# Antibody Fv variants against L-rhamnose mutarotase

The target was L-rhamnose mutarotase from Streptomycetaceae.

Target sequence: MRVALHTKVRADRVAEYEAAHREVPEELTAAIRAAGVTEWTIWRSGTDLFHLLDVADYPAMIAELEKLPVNTAWQARMAGLLDVAHDYSADGADASLPVVWEL

Starting Fv, with heavy (HC) and light (LC) chains each numbered sequentially: VH: QVQLVESGGGVVQPGRSLRLSCAASGFEVSENTMHWVRQAPGKGLEWVAVINDGGDETYSVDSVKGRFTISRDNSKNTLFLQMNSLRAEDTAVYYCAKELFFWIYGGRLTVWGQGTTVTVSS VL: QSVLTQPPSVSAAPGQKVTISCSGSSSVSSGALVSWYQQLPGTAPKLLIYDNKWRTSGIPDRFSGSKSGTSTTLGITGLQTGDEADYYCGTKLPGNLVNVFGGGTKLTVL

Structure prediction before any mutation:
């Protein structure tokens, strides 16, 4: 299944966010693949981040990854870089992106 | 096994103080956003307070602001709620809860303790 | 009072379907992600549904969540007497780390 997400990086943390993703731990990427993810791409425009995942079962992936210390540490680091409290309604936007059209 | 166990509830008089503890196992409180949620007898859930994973941001519901303080001791893997100037309306079961964070804003409380009861009465 | 509004009660016979609505401010409807919690009598709440629609691991598929416009809905099909509980919607408010809950809905299985 394909899952599309919209997240926000803090304006003063863009460079740190990009630097962190140049050195994603191999243990974490191996765990992501083992959890059934075949593709994961993140695009950035300003502070906006757009994710596209191709994953066998999104809740199963979440359940597998949330158990792992390498993922817990990564999520804690990301929580410090992301604008986790962003008001999407002010932009007329959504965090979980609906499909509009599919070829 | 992920678990939260609350303690420190009891019967106290109005105006007194009480400190609740929440012992975590199976994960680190220092890496997770943690919450207190309460439920008055026969009533619904009311969110009370949050401490972020860094421990540097805290928020509380207006009715307890200035009276309750959420904190943690990372060396003991324990969350606290210091409750001062207690009132009858603070009578409730108090739960601690762990938030799940997975990149997007969600507020998912995935692990709950069993609760500890606070009764404020004369 | 509550930012999130739920009906105070719903009821149906075993084997039937019910829906429980959760209505909030426009920020809840346009971008916020809603969770659903089940509280069986005398127990702590349990997360059923997160991010409007995803079932927590181990939750049967007769529980479902959806969002349409300004409203979020929990659906329960094939009702069982063990489903009799209080159900809460919850979300994190934008602009800070604050969580809020709906007032709760008591489900009675008759």
């Amino acid at each position: 299944m394909r899952v599309a997400l919209h997240t926000k990086v803090r304006a003063d943390r863009v460079a740190e966010y990009e630097a962190a993703h140049r050195e994603v731990p191999e243990e974490l990427t191996a765990a992501i693949r083992a959890a059934g993810v075949t593709e994961w791409t993140i695009w950035r425009s300003g502070t906006d981040l757009f994710h596209l995942l191709d994953v066998a079962d999104y809740p199963a992936m979440i359940a597998e990854l949330e158990k792992l210390p390498v993922n817990t540490a990564w999520q804690a680091r990301m929580a410090g870089l992301l604008d986790v409290a962003h008001d999407y309604s002010a932009d007329g936007a959504d965090a979980s992106l609906p499909v509009v059209w599919e070829l | 096994q992920v678990q939260l166990v609350e303690s420190g509830g009891g019967v106290v008089q109005p105006g007194r103080s009480l400190r609740l503890s929440c012992a975590a196992s199976g994960f680190e409180v220092s890496e997770n956003t943690m919450h207190w949620v309460r439920q008055a007898p026969g009533k619904g859930l009311e969110w009370v307070a949050v401490i972020n994973d860094g421990g540097d941001e805290t928020y509380s519901v207006d009715s307890v602001k200035g009276r309750f303080t959420i904190s943690r001791d990372n060396s003991k893997n324990t969350l606290f709620l210091q409750m001062n100037s207690l009132r009858a309306e603070d009578t409730a079961v108090y739960y601690c809860a762990k938030e799940l964070f997975f990149w997007i804003y969600g507020g998912r409380l995935t692990v709950w303790g069993q609760g500890t009861t606070v009764t404020v009465s004369s | 009072q509550s930012v999130l509004t739920q009906p105070p009660s719903v009821s149906a016979a075993p084997g039937q379907k019910v829906t429980i609505s959760c209505s909030g401010s426009s920020s809840v409807s346009s971008g916020a992600l809603v969770s659903w919690y089940q509280q069986l009598p005398g127990t702590a709440p349990k997360l059923l549904i997160y991010d409007n629609k995803w079932r927590t691991s181990g939750i049967p598929d007769r529980f479902s969540g959806s969002k349409s416009g300004t409203s979020t809905t929990l659906g329960i099909t094939g009702l069982q007497t063990g489903d009799e509980a209080d159900y809460y919607c919850g979300t994190k408010l934008p602009g800070n780390l604050v969580n809020v809950f709906g007032g709760g809905t008591k489900l009675t299985v008759l």

All structures and binding effects here were predicted by computation, not measured in experiments.

## 1. LC Ser27Arg

LC Ser27Arg left predicted binding on par with the start, which remained the working design. This CDR-L1 serine had only grazed target Ser89, and arginine found no lasting partner. HC Ile104 lost its packing against target Leu5 at no apparent cost.

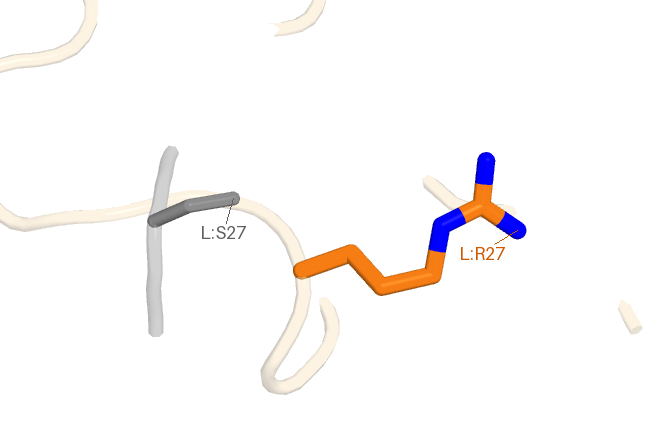
LC Ser27Arg with the old binder overlaid on the new pose, old side chain gray and new orange; target residues, blue in close-ups, are too distant to appear here. Dashes in these pictures mark polar contacts in a single prediction; the text counts only contacts that most of the models share.

## 2. LC Ser26Tyr + Tyr50Ile + Asn96Met

Introducing LC Ser26Tyr + Tyr50Ile + Asn96Met brought a decline in predicted binding. LC Tyr26 in CDR-L1 newly brushed target Ser89 and Gly92, while LC Met96 in CDR-L3 kept a faint contact with target Ala85. In the framework, LC Ile50 still grazed target Ile62 but no longer reached Pro59. Contacts were gained elsewhere, so the cause was unclear, and all three mutations were dropped.

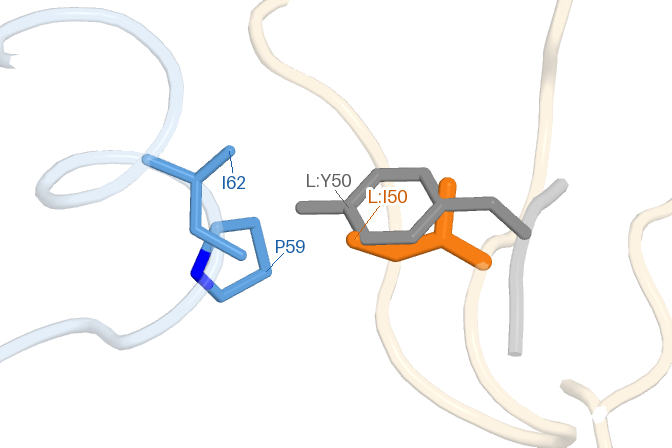
LC Tyr50Ile with target Pro59 and Ile62.

## 3. LC Arg55Phe

Once LC Arg55Phe was made, the Fv was expected to grip more loosely, and the mutation was discarded. Both side chains merely skimmed target Pro59 from CDR-L2, although HC Trp103 lost its packing against target His51. Removing the charge may have mattered indirectly, as the local contacts explained little.

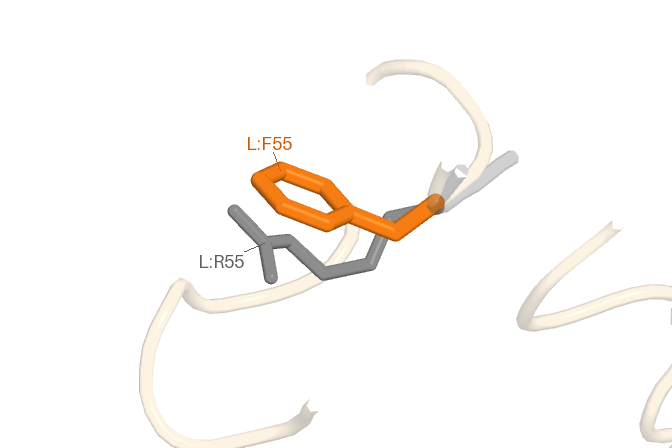
LC Arg55Phe, with no target residue near enough to draw.

## 4. HC Trp103Leu

In the HC Trp103Leu variant, predicted recognition of the target was better. The CDR-H3 tryptophan had rested against target strand residues Trp40 and His51 and helix residue Gln75. Leucine kept the His51 contact and hydrogen-bonded to Gln75 through its own backbone.

Next door, HC Phe102 traded target Leu65 for Tyr58 and Gln75, and HC Ile104 came away from target Leu5. A smaller aliphatic side chain plausibly let the loop settle better than the bulky indole had. This became the working design.

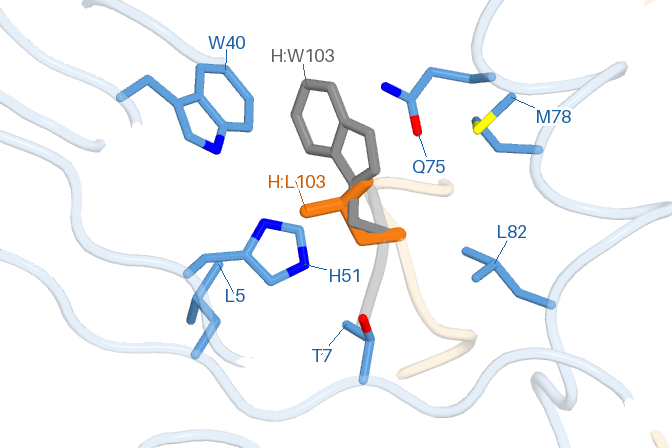
HC Trp103Leu among target residues including Trp40, His51 and Gln75.

## 5. LC Thr56Tyr

The model said LC Thr56Tyr left the interface about as strong as before. Threonine had made no stable contact from CDR-L2, whereas tyrosine reached far enough to hydrogen-bond with target Glu66. That bond may only have repaid the cost of displacing water, and the mutation was not kept.

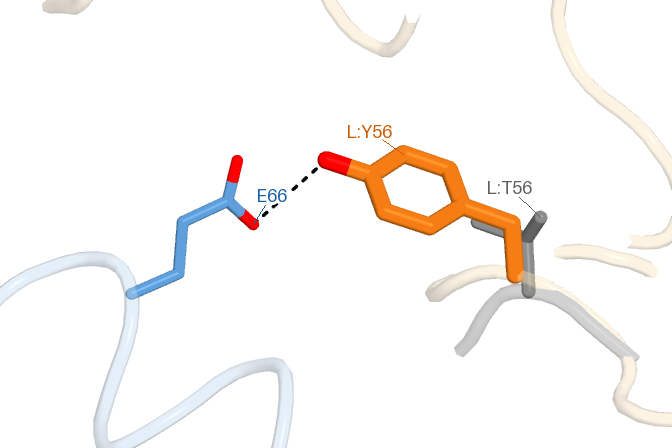
LC Thr56Tyr with target Glu66.

## 6. HC Phe101Tyr + LC Ser29Thr + LC Arg55Lys

HC Phe101Tyr + LC Ser29Thr + LC Arg55Lys sent predicted binding far below that of the working design, and were rejected. HC Phe101 in CDR-H3 had lain against target Gln75, Ala79 and Val84, but tyrosine only brushed Gln75. In CDR-L1, LC Thr29 lost the serine's hydrogen bonds to target Asp87 and Ser89. LC Lys55 skimmed target Pro59 as arginine had. Either loss could have contributed, but this variant did not separate the mutations.

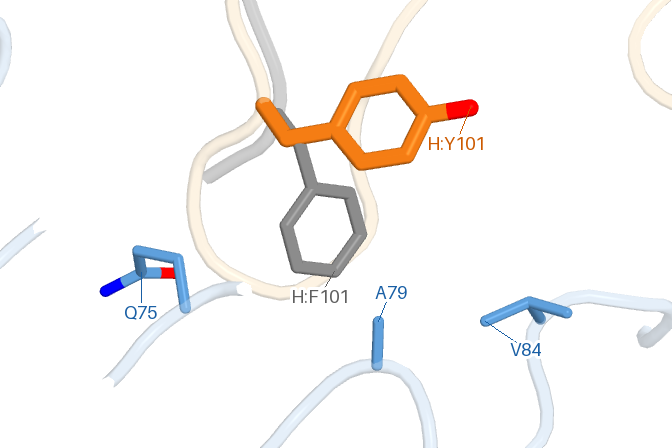
HC Phe101Tyr with target Gln75, Ala79 and Val84.

## 7. LC Gly31Ser

LC Gly31Ser made the Fv inferior to the working design in modelled binding, so it was set aside. The CDR-L1 glycine had lightly touched target Tyr88, Ser89, Ala93 and Asp94. Serine packed against the first two and hydrogen-bonded to the Ala93 backbone, while HC Phe102 lost target Tyr58. The richer local contacts did not explain the decline.

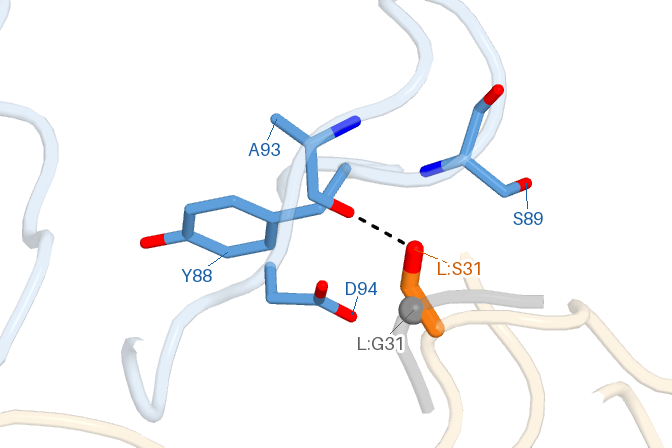
LC Gly31Ser with target Tyr88, Ser89, Ala93 and Asp94.

## 8. HC Glu31Tyr

Introducing HC Glu31Tyr gave no real shift in predicted binding. The CDR-H1 glutamate had leaned on target Thr72, and tyrosine also covered Ala73 on the same helix. A ring over these small side chains apparently added little, and glutamate stayed.

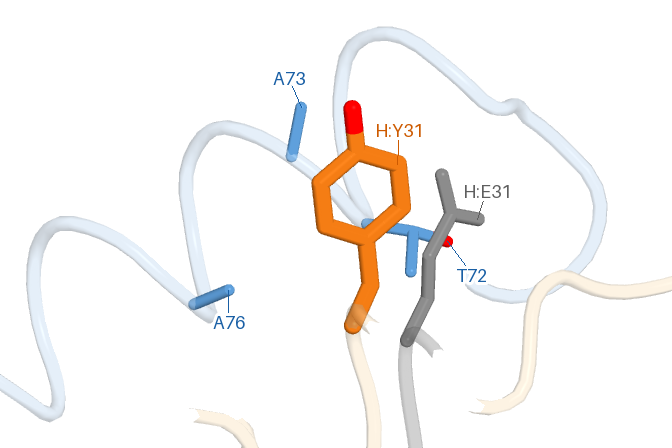
HC Glu31Tyr with target Thr72, Ala73 and Ala76.

## 9. HC Phe101Asn

With HC Phe101Asn, the Fv was expected to grip about as tightly as the working design. Packing against target Gln75, Ala79 and Val84 shrank to a glancing contact with Gln75. Other residues may have compensated: HC Glu31 hydrogen-bonded to target Thr72, HC Leu103 reached target Leu5, and HC Phe102 swapped target Tyr58 for Leu65. Phenylalanine stayed, but losing its packing now seemed insufficient to explain variant 6.

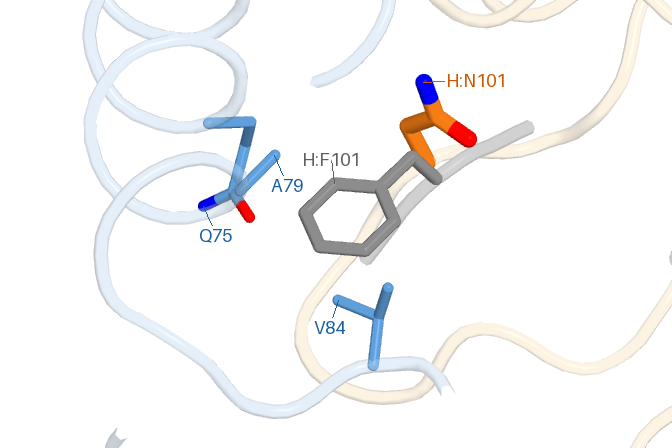
HC Phe101Asn with target Gln75, Ala79 and Val84.

## 10. LC Gly95Trp

In the LC Gly95Trp variant, computed recognition was poorer, and glycine was retained. Both residues made the same main-chain hydrogen bond from CDR-L3 to the backbone of target Ala85, and the indole added no packing. The loop may have needed glycine's small size or flexibility, though the contacts did not show this.

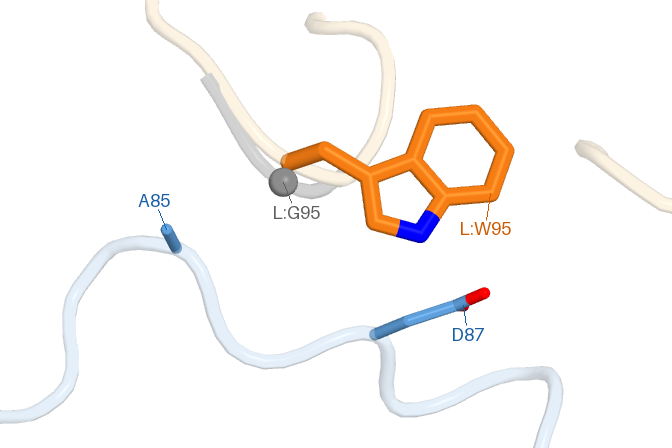
LC Gly95Trp with target Ala85 and Asp87.

## 11. HC Thr33Phe

The model said HC Thr33Phe greatly strengthened the interface. The CDR-H1 threonine had lacked a consistent partner, whereas phenylalanine reached target Ala79, probably burying a nonpolar patch of helix. HC Leu103 also gained target Met78, HC Phe102 exchanged target Tyr58 for Leu65, and LC Lys92 hydrogen-bonded to the target Ala85 backbone. This variant became the working design.

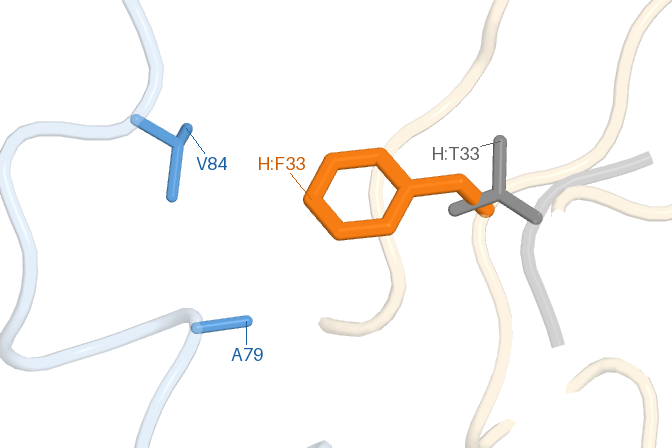
HC Thr33Phe with target Ala79 and Val84.

## 12. HC Asn32Phe + LC Leu33Val + LC Leu97Ile

With HC Asn32Phe + LC Leu33Val + LC Leu97Ile, predicted binding was sharply down, and none was kept. HC Phe32 in CDR-H1 added only a faint touch of target Glu66 to that of Thr72. LC Val33 in CDR-L1 lost light contacts with target Ala95 and Ser96, and LC Ile97 in CDR-L3 gave up packing against target Val84 and Ala85.

The HC Phe33 packing and LC Lys92 hydrogen bond also disappeared. Branching closer to the backbone may have suited the LC loops poorly, but no single mutation could be blamed.

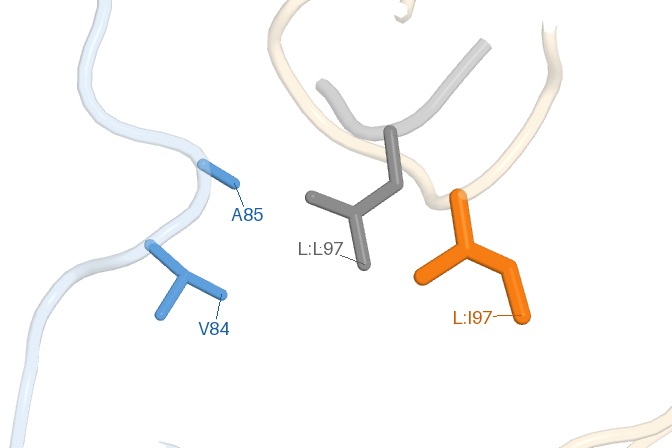
LC Leu97Ile with target Val84 and Ala85.

## 13. HC Asp53Pro + HC Tyr105Pro + LC Gly31Ser

HC Asp53Pro + HC Tyr105Pro + LC Gly31Ser made the Fv superior in predicted binding, and all three entered the working design. HC Pro53 in CDR-H2 kept the aspartate's contact with target Ala76 and added Ala79, a reasonable nonpolar match. HC Pro105 in CDR-H3 met target Tyr88, whereas tyrosine had met Val84. LC Ser31 replaced glycine's faint contacts with packing against target Tyr88 and a hydrogen bond to the Ala93 backbone.

Elsewhere, packing was gained at target Ala73 and Leu5 and lost at Val3, and the LC Lys92 hydrogen bond went. Since LC Gly31Ser alone had fared worse, it either worked differently in this background or was outweighed by the prolines.

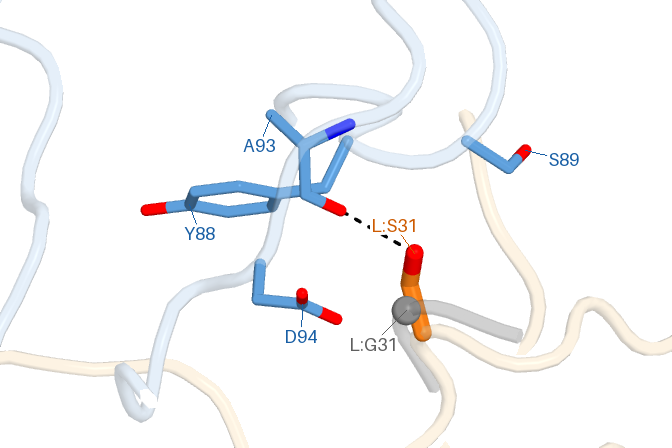
LC Gly31Ser in this variant, with target Tyr88, Ser89, Ala93 and Asp94.

## 14. HC Leu103Ile

Introducing HC Leu103Ile produced no clear change in computed binding, so leucine stayed. Side-chain packing at this CDR-H3 position shifted from target Trp40, Gln75 and Met78 to Leu5, Trp40 and His51, while the backbone hydrogen bond to Gln75 persisted. One set of contacts apparently stood in for the other.

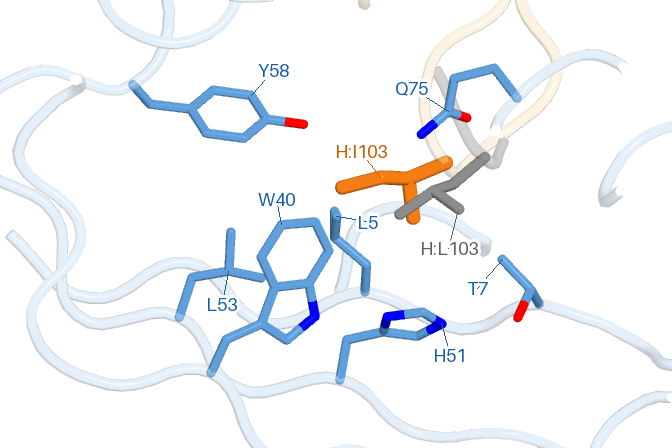
HC Leu103Ile among target residues including Leu5, Trp40, His51 and Gln75.

## 15. HC Leu103Val

Once HC Leu103Val was made, the predicted grip was about as tight as before, and leucine again stayed. Like isoleucine, valine traded packing against target Gln75 and Met78 for Leu5 and His51, keeping Trp40 and the backbone hydrogen bond. The site seemed to accept several compact aliphatic shapes.

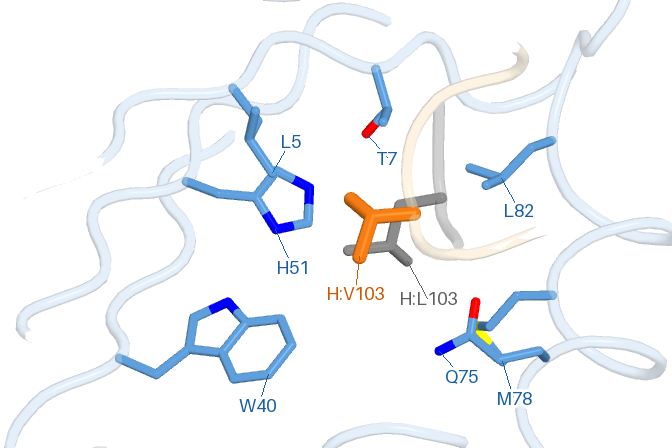
HC Leu103Val among target residues including Leu5, Trp40, His51 and Met78.

## 16. LC Tyr50Val

In the LC Tyr50Val variant, modelled recognition was poorer, and tyrosine was retained. Valine lost this framework residue's slight contacts with target Pro59 and Ile62, and LC Ser31 lost its hydrogen bond to target Ala93. The ring may have supported nearby loops, which would also fit variant 2.

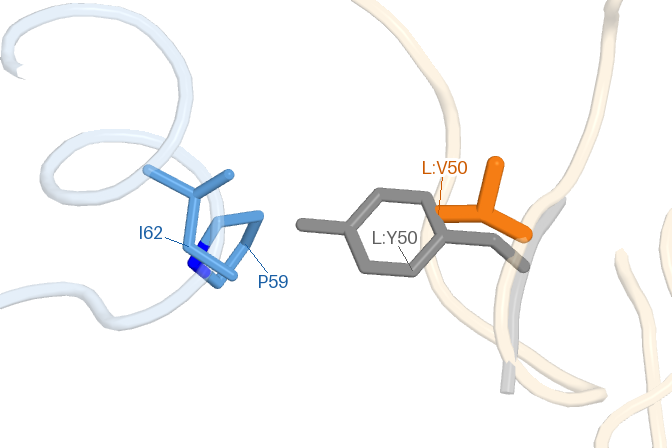
LC Tyr50Val with target Pro59 and Ile62.

## The final design and what the target favored

Variant 13 was the best overall, with predicted binding far better than the start. It carried HC Thr33Phe + HC Asp53Pro + HC Trp103Leu + HC Tyr105Pro + LC Gly31Ser.

Final sequence: VH: QVQLVESGGGVVQPGRSLRLSCAASGFEVSENFMHWVRQAPGKGLEWVAVINPGGDETYSVDSVKGRFTISRDNSKNTLFLQMNSLRAEDTAVYYCAKELFFLIPGGRLTVWGQGTTVTVSS VL: QSVLTQPPSVSAAPGQKVTISCSGSSSVSSSALVSWYQQLPGTAPKLLIYDNKWRTSGIPDRFSGSKSGTSTTLGITGLQTGDEADYYCGTKLPGNLVNVFGGGTKLTVL

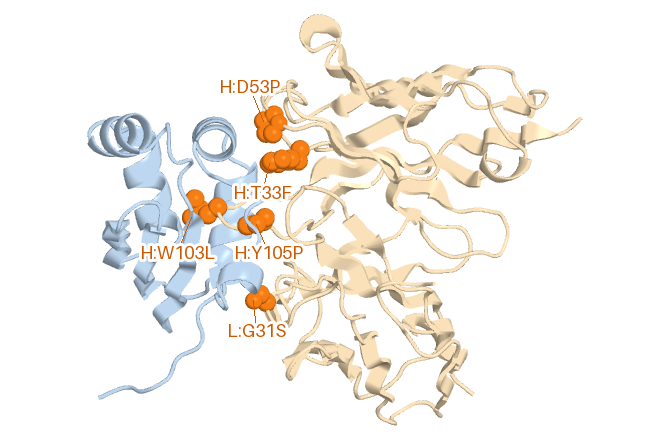
The final complex, target pale blue and Fv pale orange, with side chains that differ from the start as orange spheres.

The predictions favored a hydrophobic CDR-H3 core. HC Phe102 lay against target Trp40 and helix residues including Ile62 and Leu65, and HC position 103 did best with leucine, isoleucine or valine, its backbone bonded to target Gln75. Over target Ala76 and Ala79, they favored nonpolar cover from HC Phe33 and possibly HC Pro53, which was tested only in combination. The final model also had salt bridges from HC Glu57 to target Arg10 and from HC Lys98 to target Glu66, plus LC Trp54 against target Met1, Tyr58 and Pro59, though these positions were never varied.

On the LC, the predictions favored keeping aromatic Tyr50, charged Arg55, small Gly95 and, less certainly, Leu97 against target Val84 and Ala85. They argued against tryptophan at HC 103 or LC 95, phenylalanine at LC 55 and a small aliphatic residue at LC 50, and they did not reliably reward an extra hydrogen bond.